The target is a bacterial CdiI immunity protein domain-containing protein.

Target sequence: MTRDETVIGECLRTAVEGPFFPDGELHTLLGLFREELAAVLEAWPTFHDVETQRDAVNGTLNNLLNHPHAEWASWPRYISAAPEEVAAVYERWWSANARAD

Starting minibinder sequence: KRYTKKDRILLNEFRWKLIFVKKKSGEYKDDREEYEHYFKAAKDFIDSKSVEELKDLKDSILFITKAILEFLGEGDLFEEFKKELLKKLEEN

Co-folded model of the target and the binder:
């Protein structure tokens, strides 16, 4: 896996297993249930449903970086990349994977 | 309730429009101006969508918008946004 794919995989695992998105908030923020996100994580960096994978990655990175969660102190325990590196990974991923509108 | 693929696309679009405001943060003169741009982005999104597109996303849109607007400070524009969204959904 590329470095970017490795970082995204850590972020997906963090969303599934970490404290950033409690059960009462995860679906509201990401539009996916935890088990759907876990399925994307298990198959990462591939998945049979490309649109669900894209939604999972976008929702995970977007909310980790931009939702005002109270878990910034927990970040280094879960994600080896600093938030600034994850933001750069998200920018590159967005440019390659989302529509340009 | 499980979101459809269309619901998730719309939710991602909404979230992305709000991040676009953050990417322009160095262009705002103060925090209040940035806050007003978040309100405008959220309002423009709901104005551009039909009731049918928005009806199942109400709780997500309100939660996300509340979190961002209250993080930036005052809840005045969130309460106005909430009233406008609920009025749109009730009327249609």
């Amino acid at each position: 896996m590329t470095r970017d794919e490795t970082v995204i995989g850590e972020c997906l695992r963090t969303a599934v297993e970490g404290p950033f998105f409690p059960d009462g908030e995860l679906h509201t923020l990401l539009g996916l249930f935890r088990e759907e996100l876990a399925a994307v994580l298990e198959a990462w960096p591939t998945f049979h449903d490309v649109e669900t994978q894209r939604d999972a990655v976008n929702g995970t990175l977007n909310n980790l970086l931009n939702h005002p969660h109270a878990e910034w102190a927990s970040w280094p325990r879960y994600i080896s990349a600093a938030p600034e590196e994850v933001a750069a990974v998200y920018e590159r991923w967005w440019s390659a994977n989302a529509r340009a509108d | 309730k499980r979101y459809t693929k269309k619901d998730r696309i719309l939710l991602n679009e909404f979230r992305w429009k709000l991040i676009f405001v953050k990417k322009k943060s160095g262009e705002y003169k103060d925090d209040r101006e940035e806050y007003e741009h978040y309100f405008k982005a959220a309002k423009d999104f709901i104005d551009s969508k039909s009731v049918e597109e928005l009806k199942d996303l109400k709780d997500s849109i309100l939660f996300i918008t509340k979190a961002i607007l209250e993080f930036l400070g005052e809840g005045d524009l969130f309460e106005e946004f909430k009233k406008e969204l609920l009025k749109k959904l009730e009327e249609n």

All structures and binding effects described here are computed, not measured.

The first mutant changes the binder's Trp16, which lies in helix 1 against the target's Tyr90 and Trp94, to histidine. The Trp16His mutant is predicted to bind more avidly than the starting design, and it becomes the best design so far. His16 keeps the contact with Trp94 but gives up Tyr90. A side chain as bulky as tryptophan seems unnecessary beside this aromatic pair, though the contacts do not explain the gain.

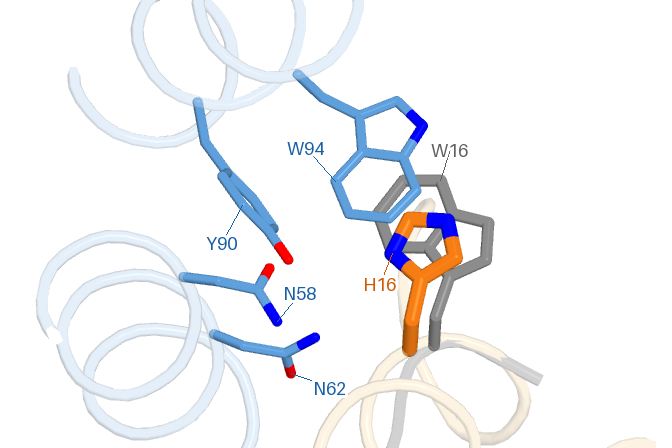
Trp16His, with the old side chain in gray, the new one in orange, and the target's Asn58, Asn62, Tyr90 and Trp94 in blue. Dashes in these pictures mark polar contacts in a single prediction; the text counts only contacts that most of the models share.

Ser25Leu replaces a helix 1 serine that has no lasting contact with the target. In the model, this change is highly unfavorable to binding, and serine stays. The mutant cannot be placed on the target with any confidence. The larger, hydrophobic leucine might crowd the target or disturb the binder's own fold, but there are no contacts to confirm either idea.

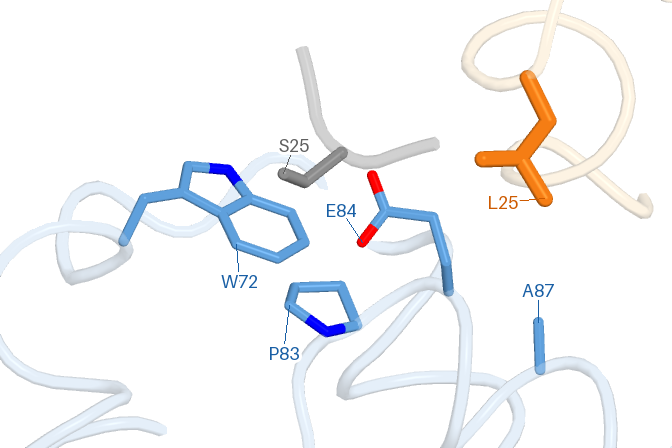
Ser25Leu, overlaid on the earlier design's pose, with the target's Trp72, Pro83, Glu84 and Ala87.

Arg15Gln alters a helix 1 arginine that hydrogen-bonds to the target's Asn62 and Asn63 and rests against Asn66. Predicted binding holds, and the change is not kept. Gln15 bonds to the target's Asn63 and Leu29 backbone. Elsewhere, binder Ile19 meets target Asn62, while binder Arg8 loses its salt bridge to target Glu36. A neutral amide appears to serve this asparagine-rich patch about as well as a charged group.

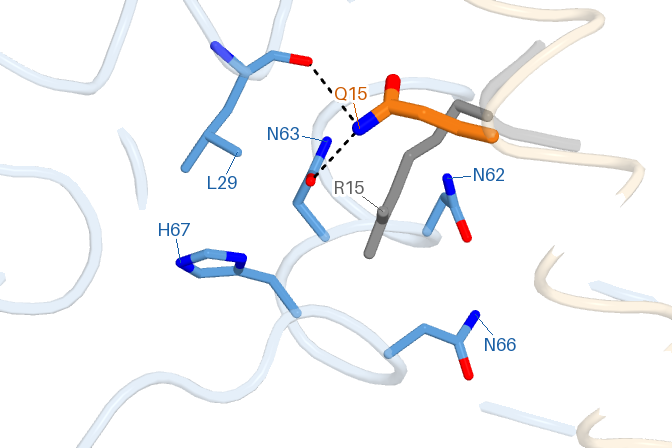
Arg15Gln among the target's Leu29, Asn62, Asn63 and Asn66.

Leu11Gln puts an amide in place of a helix 1 leucine that only grazes the target from Thr28 to Gly31. This mutant is expected to bind far less avidly than the best design so far, so leucine remains. No reliable bound arrangement emerges. Light as its contacts are, leucine may provide a nonpolar surface or support the binder's helices in a way that glutamine cannot.

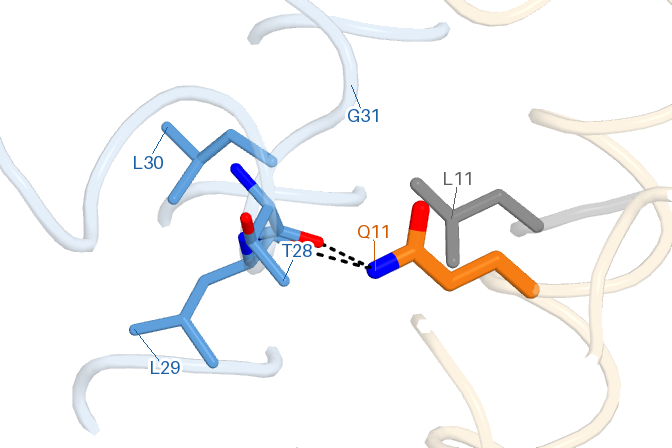
Leu11Gln beside the target's Thr28, Leu29, Leu30 and Gly31.

Ile9Arg adds a charge at a helix 1 position with no consistent target contact. The change appears favorable to modelled binding and is carried forward. Arg9 lies near the target's Arg54, and the binder's His16 now reaches target Tyr90. Neighboring positive charges would ordinarily repel, so that pairing does not explain the gain. The target's acidic Glu51 and Asp101 are also in the vicinity and may compensate.

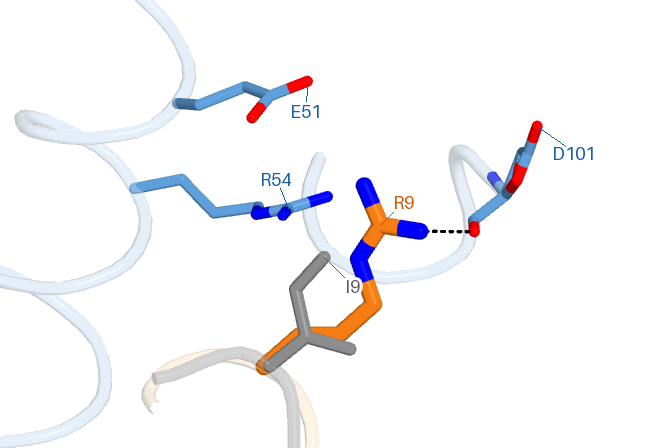
Ile9Arg with the target's Glu51, Arg54 and Asp101.

The next mutant combines Asn12Thr and His16Ile in helix 1. Asn12 hydrogen-bonds to the target's Asp55 and Asn58, and His16 leans on its Tyr90 and Trp94. Computed binding worsens, and both changes are dropped. Thr12 retains only Asn58, and Ile16 only Trp94. The binder's Lys22 and Lys23 gain polar contacts while its Arg8 and Arg15 lose some. Both new residues are beta-branched, with short reach, which may suit these sites poorly, but neither can be blamed alone.

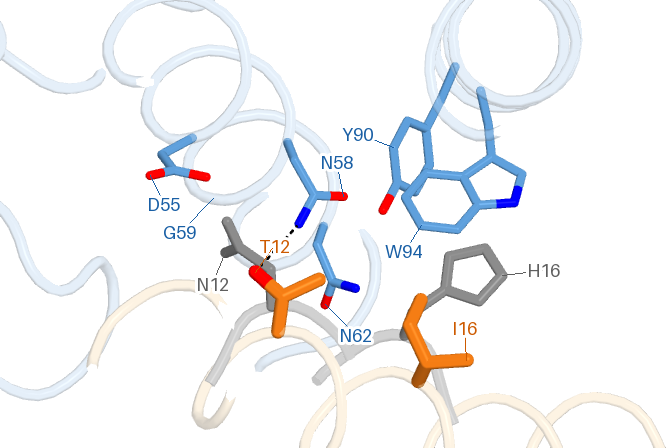
Asn12Thr and His16Ile facing the target's Asp55, Asn58, Tyr90 and Trp94.

Arg15Gln now comes paired with Ile19Ser, one turn along helix 1. In the best design so far, Arg15 bonds to the target's Asn62 and Asn66 backbone, and Ile19 sits against its Asn66 and Tyr90. The double mutant is predicted to bind more avidly, and both changes are kept. Gln15 hydrogen-bonds to the target's Asn63 and Leu29 backbone and keeps a backbone bond to Asn62, while Ser19 makes only glancing contact. Binder Lys22 meets target Asn66 and binder Lys23 pairs with target Glu91, although the binder's Arg8 and Phe20 lose polar links. Since Arg15Gln alone was neutral in an earlier design, the gain probably comes from the smaller Ser19 or from the combination, perhaps by letting the helix settle differently.

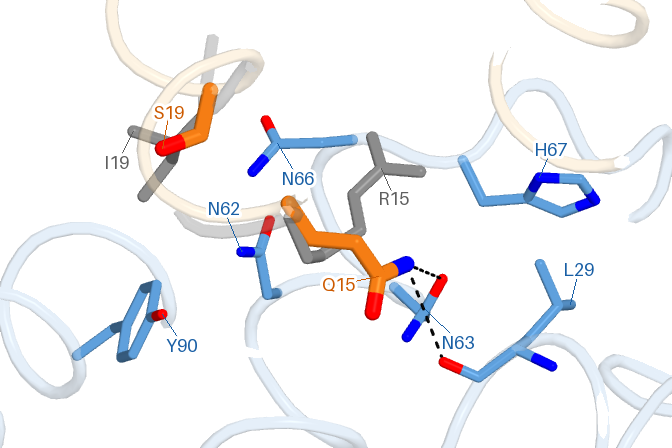
Arg15Gln and Ile19Ser with the target's Leu29, Asn62, Asn63, Asn66 and Tyr90.

Tyr35Ala removes an aromatic ring from helix 2, at a position away from the target. It seems from the prediction that this change favors binding, and it joins the best design so far. Ala35 does not touch the target either, but binder Arg9 now contacts target Asp101, and binder Ile68 contacts target Pro68. The effect is presumably indirect, possibly a shift in how the binder's helices fit together.

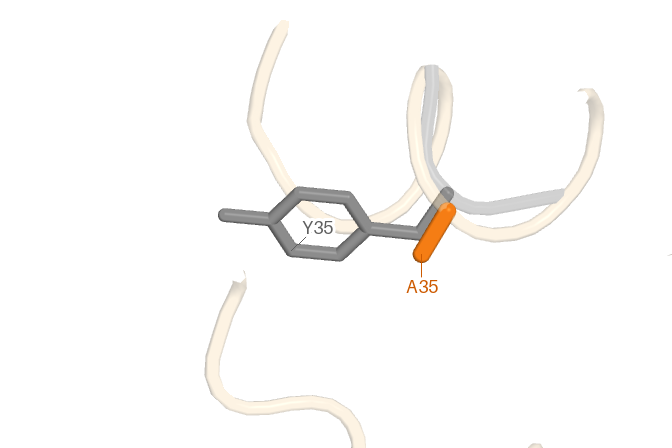
Tyr35Ala, with no target residue close enough to be drawn.

Ile64Val shortens a helix 3 side chain that rests on the target's Leu29. Modelled binding is about unchanged, and isoleucine stays. Val64 only brushes Leu29, and binder Ile68 parts from target Pro68. These hydrophobic contacts can apparently loosen a little without a clear cost.

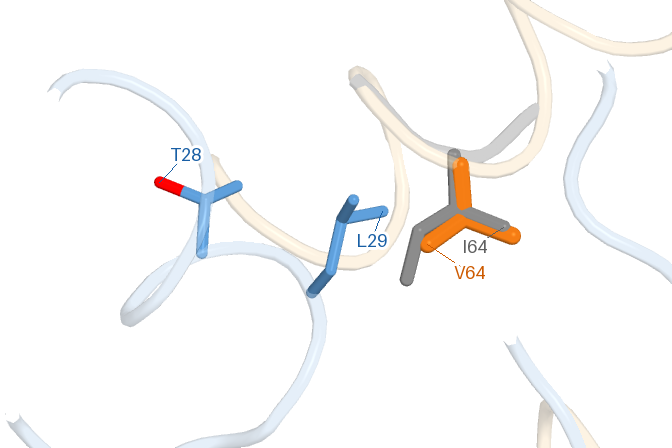
Ile64Val next to the target's Thr28 and Leu29.

Asn12Gln and His16Arg lengthen two helix 1 side chains. At this stage Asn12 bonds to the target's Asp55 and touches its Asn58, while His16 lies against its Trp94. The mutant is expected to bind more avidly than the best design so far, and both changes are adopted. Gln12 hydrogen-bonds to and nestles against both Asp55 and Asn58. Arg16 keeps Trp94 and adds a hydrogen bond to target Tyr90 and a salt bridge to target Glu91, while binder Arg9 leaves target Asp101. Longer polar side chains plausibly reach these partners more easily, but the credit belongs to the pair.

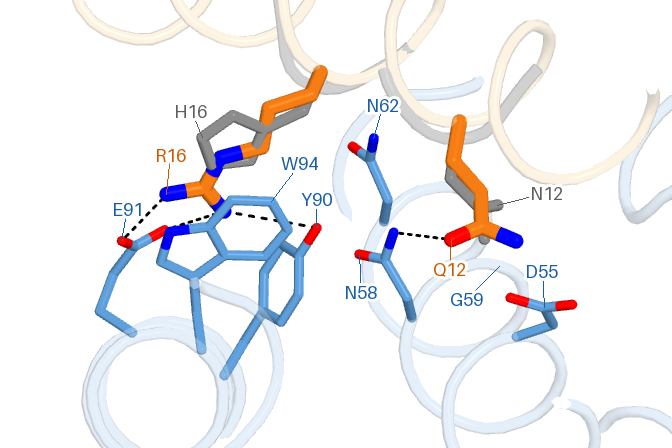
Asn12Gln and His16Arg opposite the target's Asp55, Asn58, Tyr90, Glu91 and Trp94.

Lys5His and Phe71Gln alter two different helices. Lys5, in helix 1, forms salt bridges with the target's Asp49 and Glu51, and Phe71, in helix 3, lies on its Pro68. Together the changes seem inconsequential for predicted binding, and neither is kept. His5 touches Glu51 and bonds to target Asp55, and Gln71 still meets Pro68. Binder Ser19 gains contact with target Asn66, while binder Arg8 loses its bond to target Thr52. The salt bridges and the ring may be dispensable, or gains and losses may cancel.

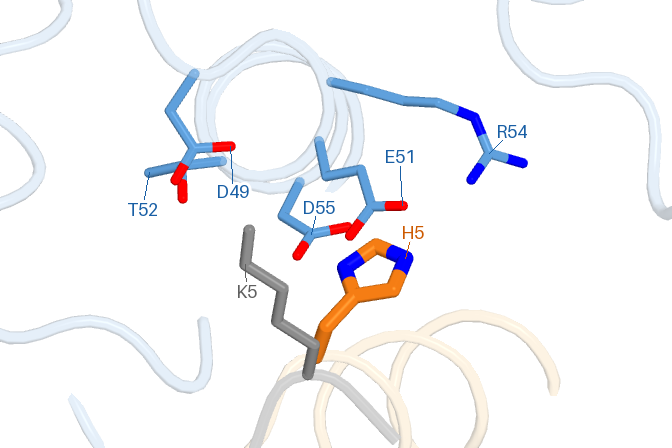
Lys5His near the target's Asp49, Glu51, Thr52 and Asp55.

Arg16Ala is tried with Phe71Tyr. Arg16 engages the target's Tyr90, Glu91 and Trp94, and Phe71 its Pro68. Computed binding holds, and the best design so far is left as it is. Ala16 loses all of arginine's partners and just skims target Asn62, while Tyr71 stays on Pro68. The binder's Gln15 loses its backbone bond to Asn62, but its Ser19 gains hydrogen bonds to the target's Asn62 and Asn66. Those bonds or the tyrosine may offset the loss, so Arg16 does not look indispensable.

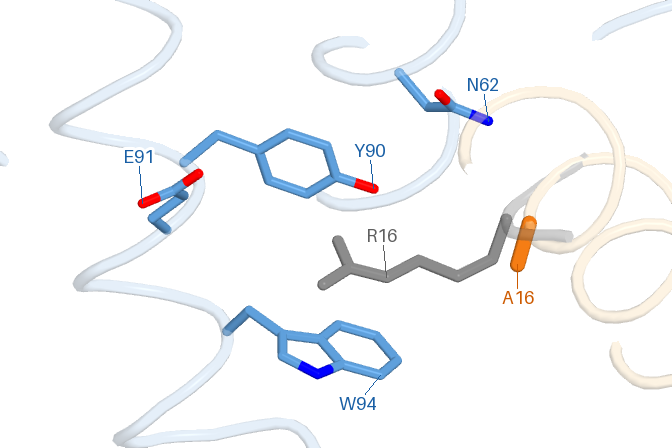
Arg16Ala with the target's Asn62, Tyr90, Glu91 and Trp94.

Arg8Trp replaces a helix 1 arginine that lies along the target's Gly31 and Leu32, hydrogen-bonds to its Thr52 and forms a salt bridge with its Asp55. The mutant is predicted to bind much less avidly than the best design so far, and arginine is retained. Trp8 fills the same site, also touching the target's Ala56 and bonding to its Leu30 backbone. However, the polar links to Thr52 and Asp55 vanish, and binder Lys5 separates from target Glu51. A bulky ring probably covers the acidic Asp55 without balancing its charge, a cost that extra packing does not repay.

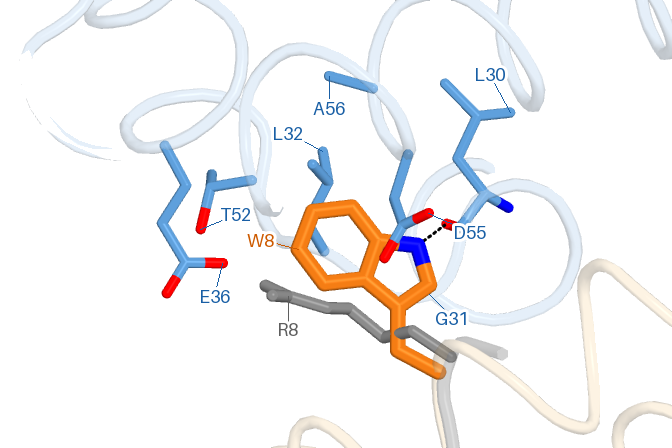
Arg8Trp among the target's Leu30, Gly31, Leu32, Thr52, Asp55 and Ala56.

Leu11Ile exchanges the helix 1 leucine that skirts the target's Thr28 to Gly31 for its isomer. The change appears to matter little for modelled binding and is not carried forward. Ile11 lightly touches the target's Thr28 and Leu29, and contacts elsewhere are both gained and lost. Set beside the glutamine result, this suggests that position 11 needs hydrophobic character more than one exact shape.

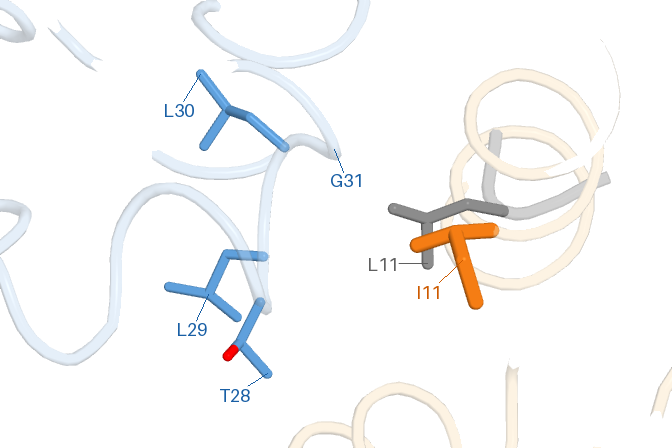
Leu11Ile beside the target's Thr28, Leu29, Leu30 and Gly31.

Arg2Pro falls in the binder's opening loop, where Arg2 rests on the target's Phe33 and forms a salt bridge with its Glu36. Predicted binding stays level, and arginine remains. Pro2 keeps the Phe33 contact without the salt bridge, while the binder's Gln12 and Lys22 gain bonds to the target's backbone and some packing elsewhere is lost. A charge pair on a terminal loop may be too exposed to water to contribute much.

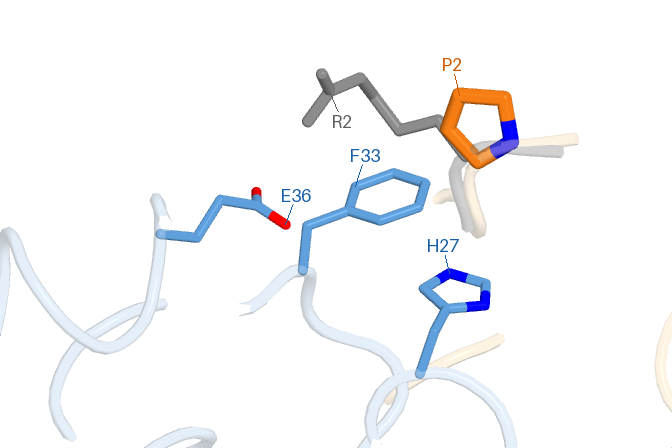
Arg2Pro with the target's His27, Phe33 and Glu36.

Arg16His and Lys22Thr both shorten helix 1 side chains. Arg16 contacts the target's Tyr90, Glu91 and Trp94, and Lys22 lies against its Asn66. This mutant is expected to bind less avidly than the best design so far and is set aside. His16 retains only Trp94, and Thr22 has no persistent partner. Unlike in the mutant carrying Arg16Ala, no new contacts appear elsewhere, which may explain the decline. The share due to each change is unknown.

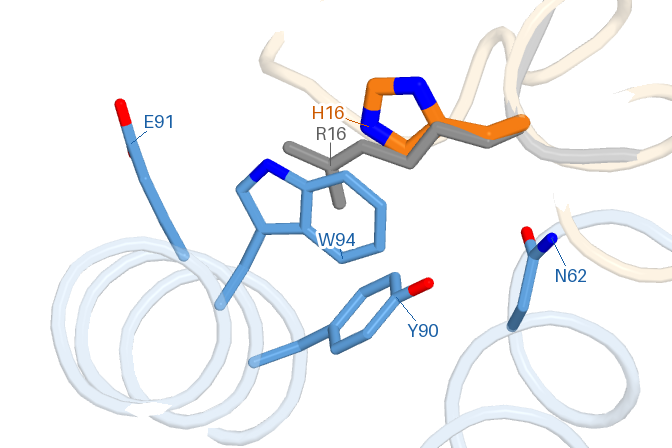
Arg16His facing the target's Asn62, Tyr90, Glu91 and Trp94.

Lys5Asp reverses the charge of the helix 1 lysine that pairs with the target's Asp49 and Glu51. It seems that the reversal is inconsequential for computed binding, and lysine stays. Asp5 makes no stable target contact. Binder Arg8 loses its bond to target Thr52, and binder Gln12 trades packing against target Asn58 for a bond to the target's Leu30 backbone. As with histidine here, the result suggests that the salt bridges of Lys5 add little.

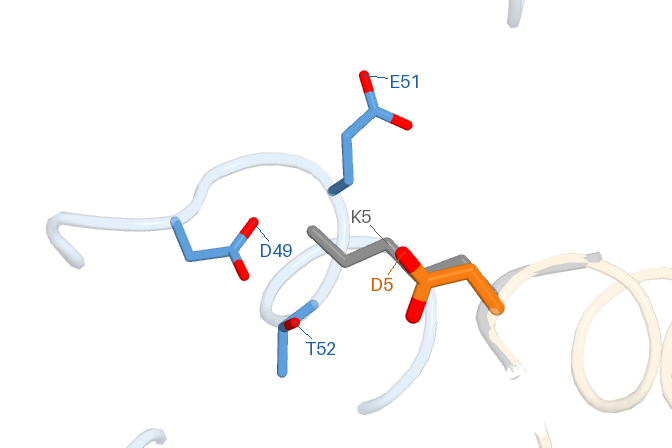
Lys5Asp near the target's Asp49, Glu51 and Thr52.

The best design overall carries Ile9Arg, Asn12Gln, Arg15Gln, Trp16Arg, Ile19Ser and Tyr35Ala. It is predicted to bind far better than the starting design, and its interface is modelled with confidence.

Its sequence: KRYTKKDRRLLQEFQRKLSFVKKKSGEYKDDREEAEHYFKAAKDFIDSKSVEELKDLKDSILFITKAILEFLGEGDLFEEFKKELLKKLEEN

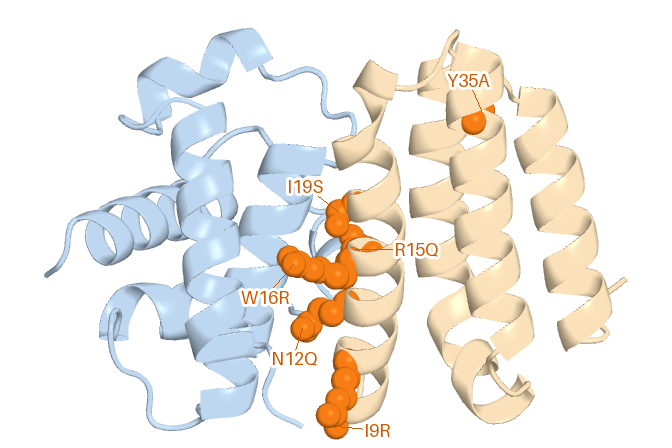
The whole final complex, with the target in pale blue, the binder in pale orange and the side chains that differ from the start as orange spheres.

For this target, the predictions favor a binder that presents a largely polar face on helix 1. Arg8 supplies a positive charge for the target's Asp55, Gln12 offers an amide to its Asp55 and Asn58, and Gln15 bonds to its Asn62, Asn63 and Leu29 backbone. Gln15 is favored together with a small serine at position 19, and Gln12 together with arginine at 16. That arginine reaches the target's Tyr90, Glu91 and Trp94, although alanine is tolerated there alongside Phe71Tyr. The binder's Lys22 and Lys23 extend this face to the target's Asn66 and Glu91. Arginine at binder position 9 and alanine at 35 are also favored, for less evident reasons.

Helix 3 provides the more hydrophobic part of the modelled interface, with Phe63 and Ile64 around the target's Leu29, and Ala67, Ile68 and Phe71 around its Pro68. The changes tried at binder positions 64 and 71 are tolerated, as is the loss of salt bridges at positions 2 and 5.

The predictions argue most strongly against a bulky aromatic in place of the binder's Arg8, a polar side chain in place of leucine or isoleucine at 11, and leucine in place of the small Ser25. They also disfavor threonine at 12 combined with isoleucine at 16, and histidine at 16 combined with threonine at 22.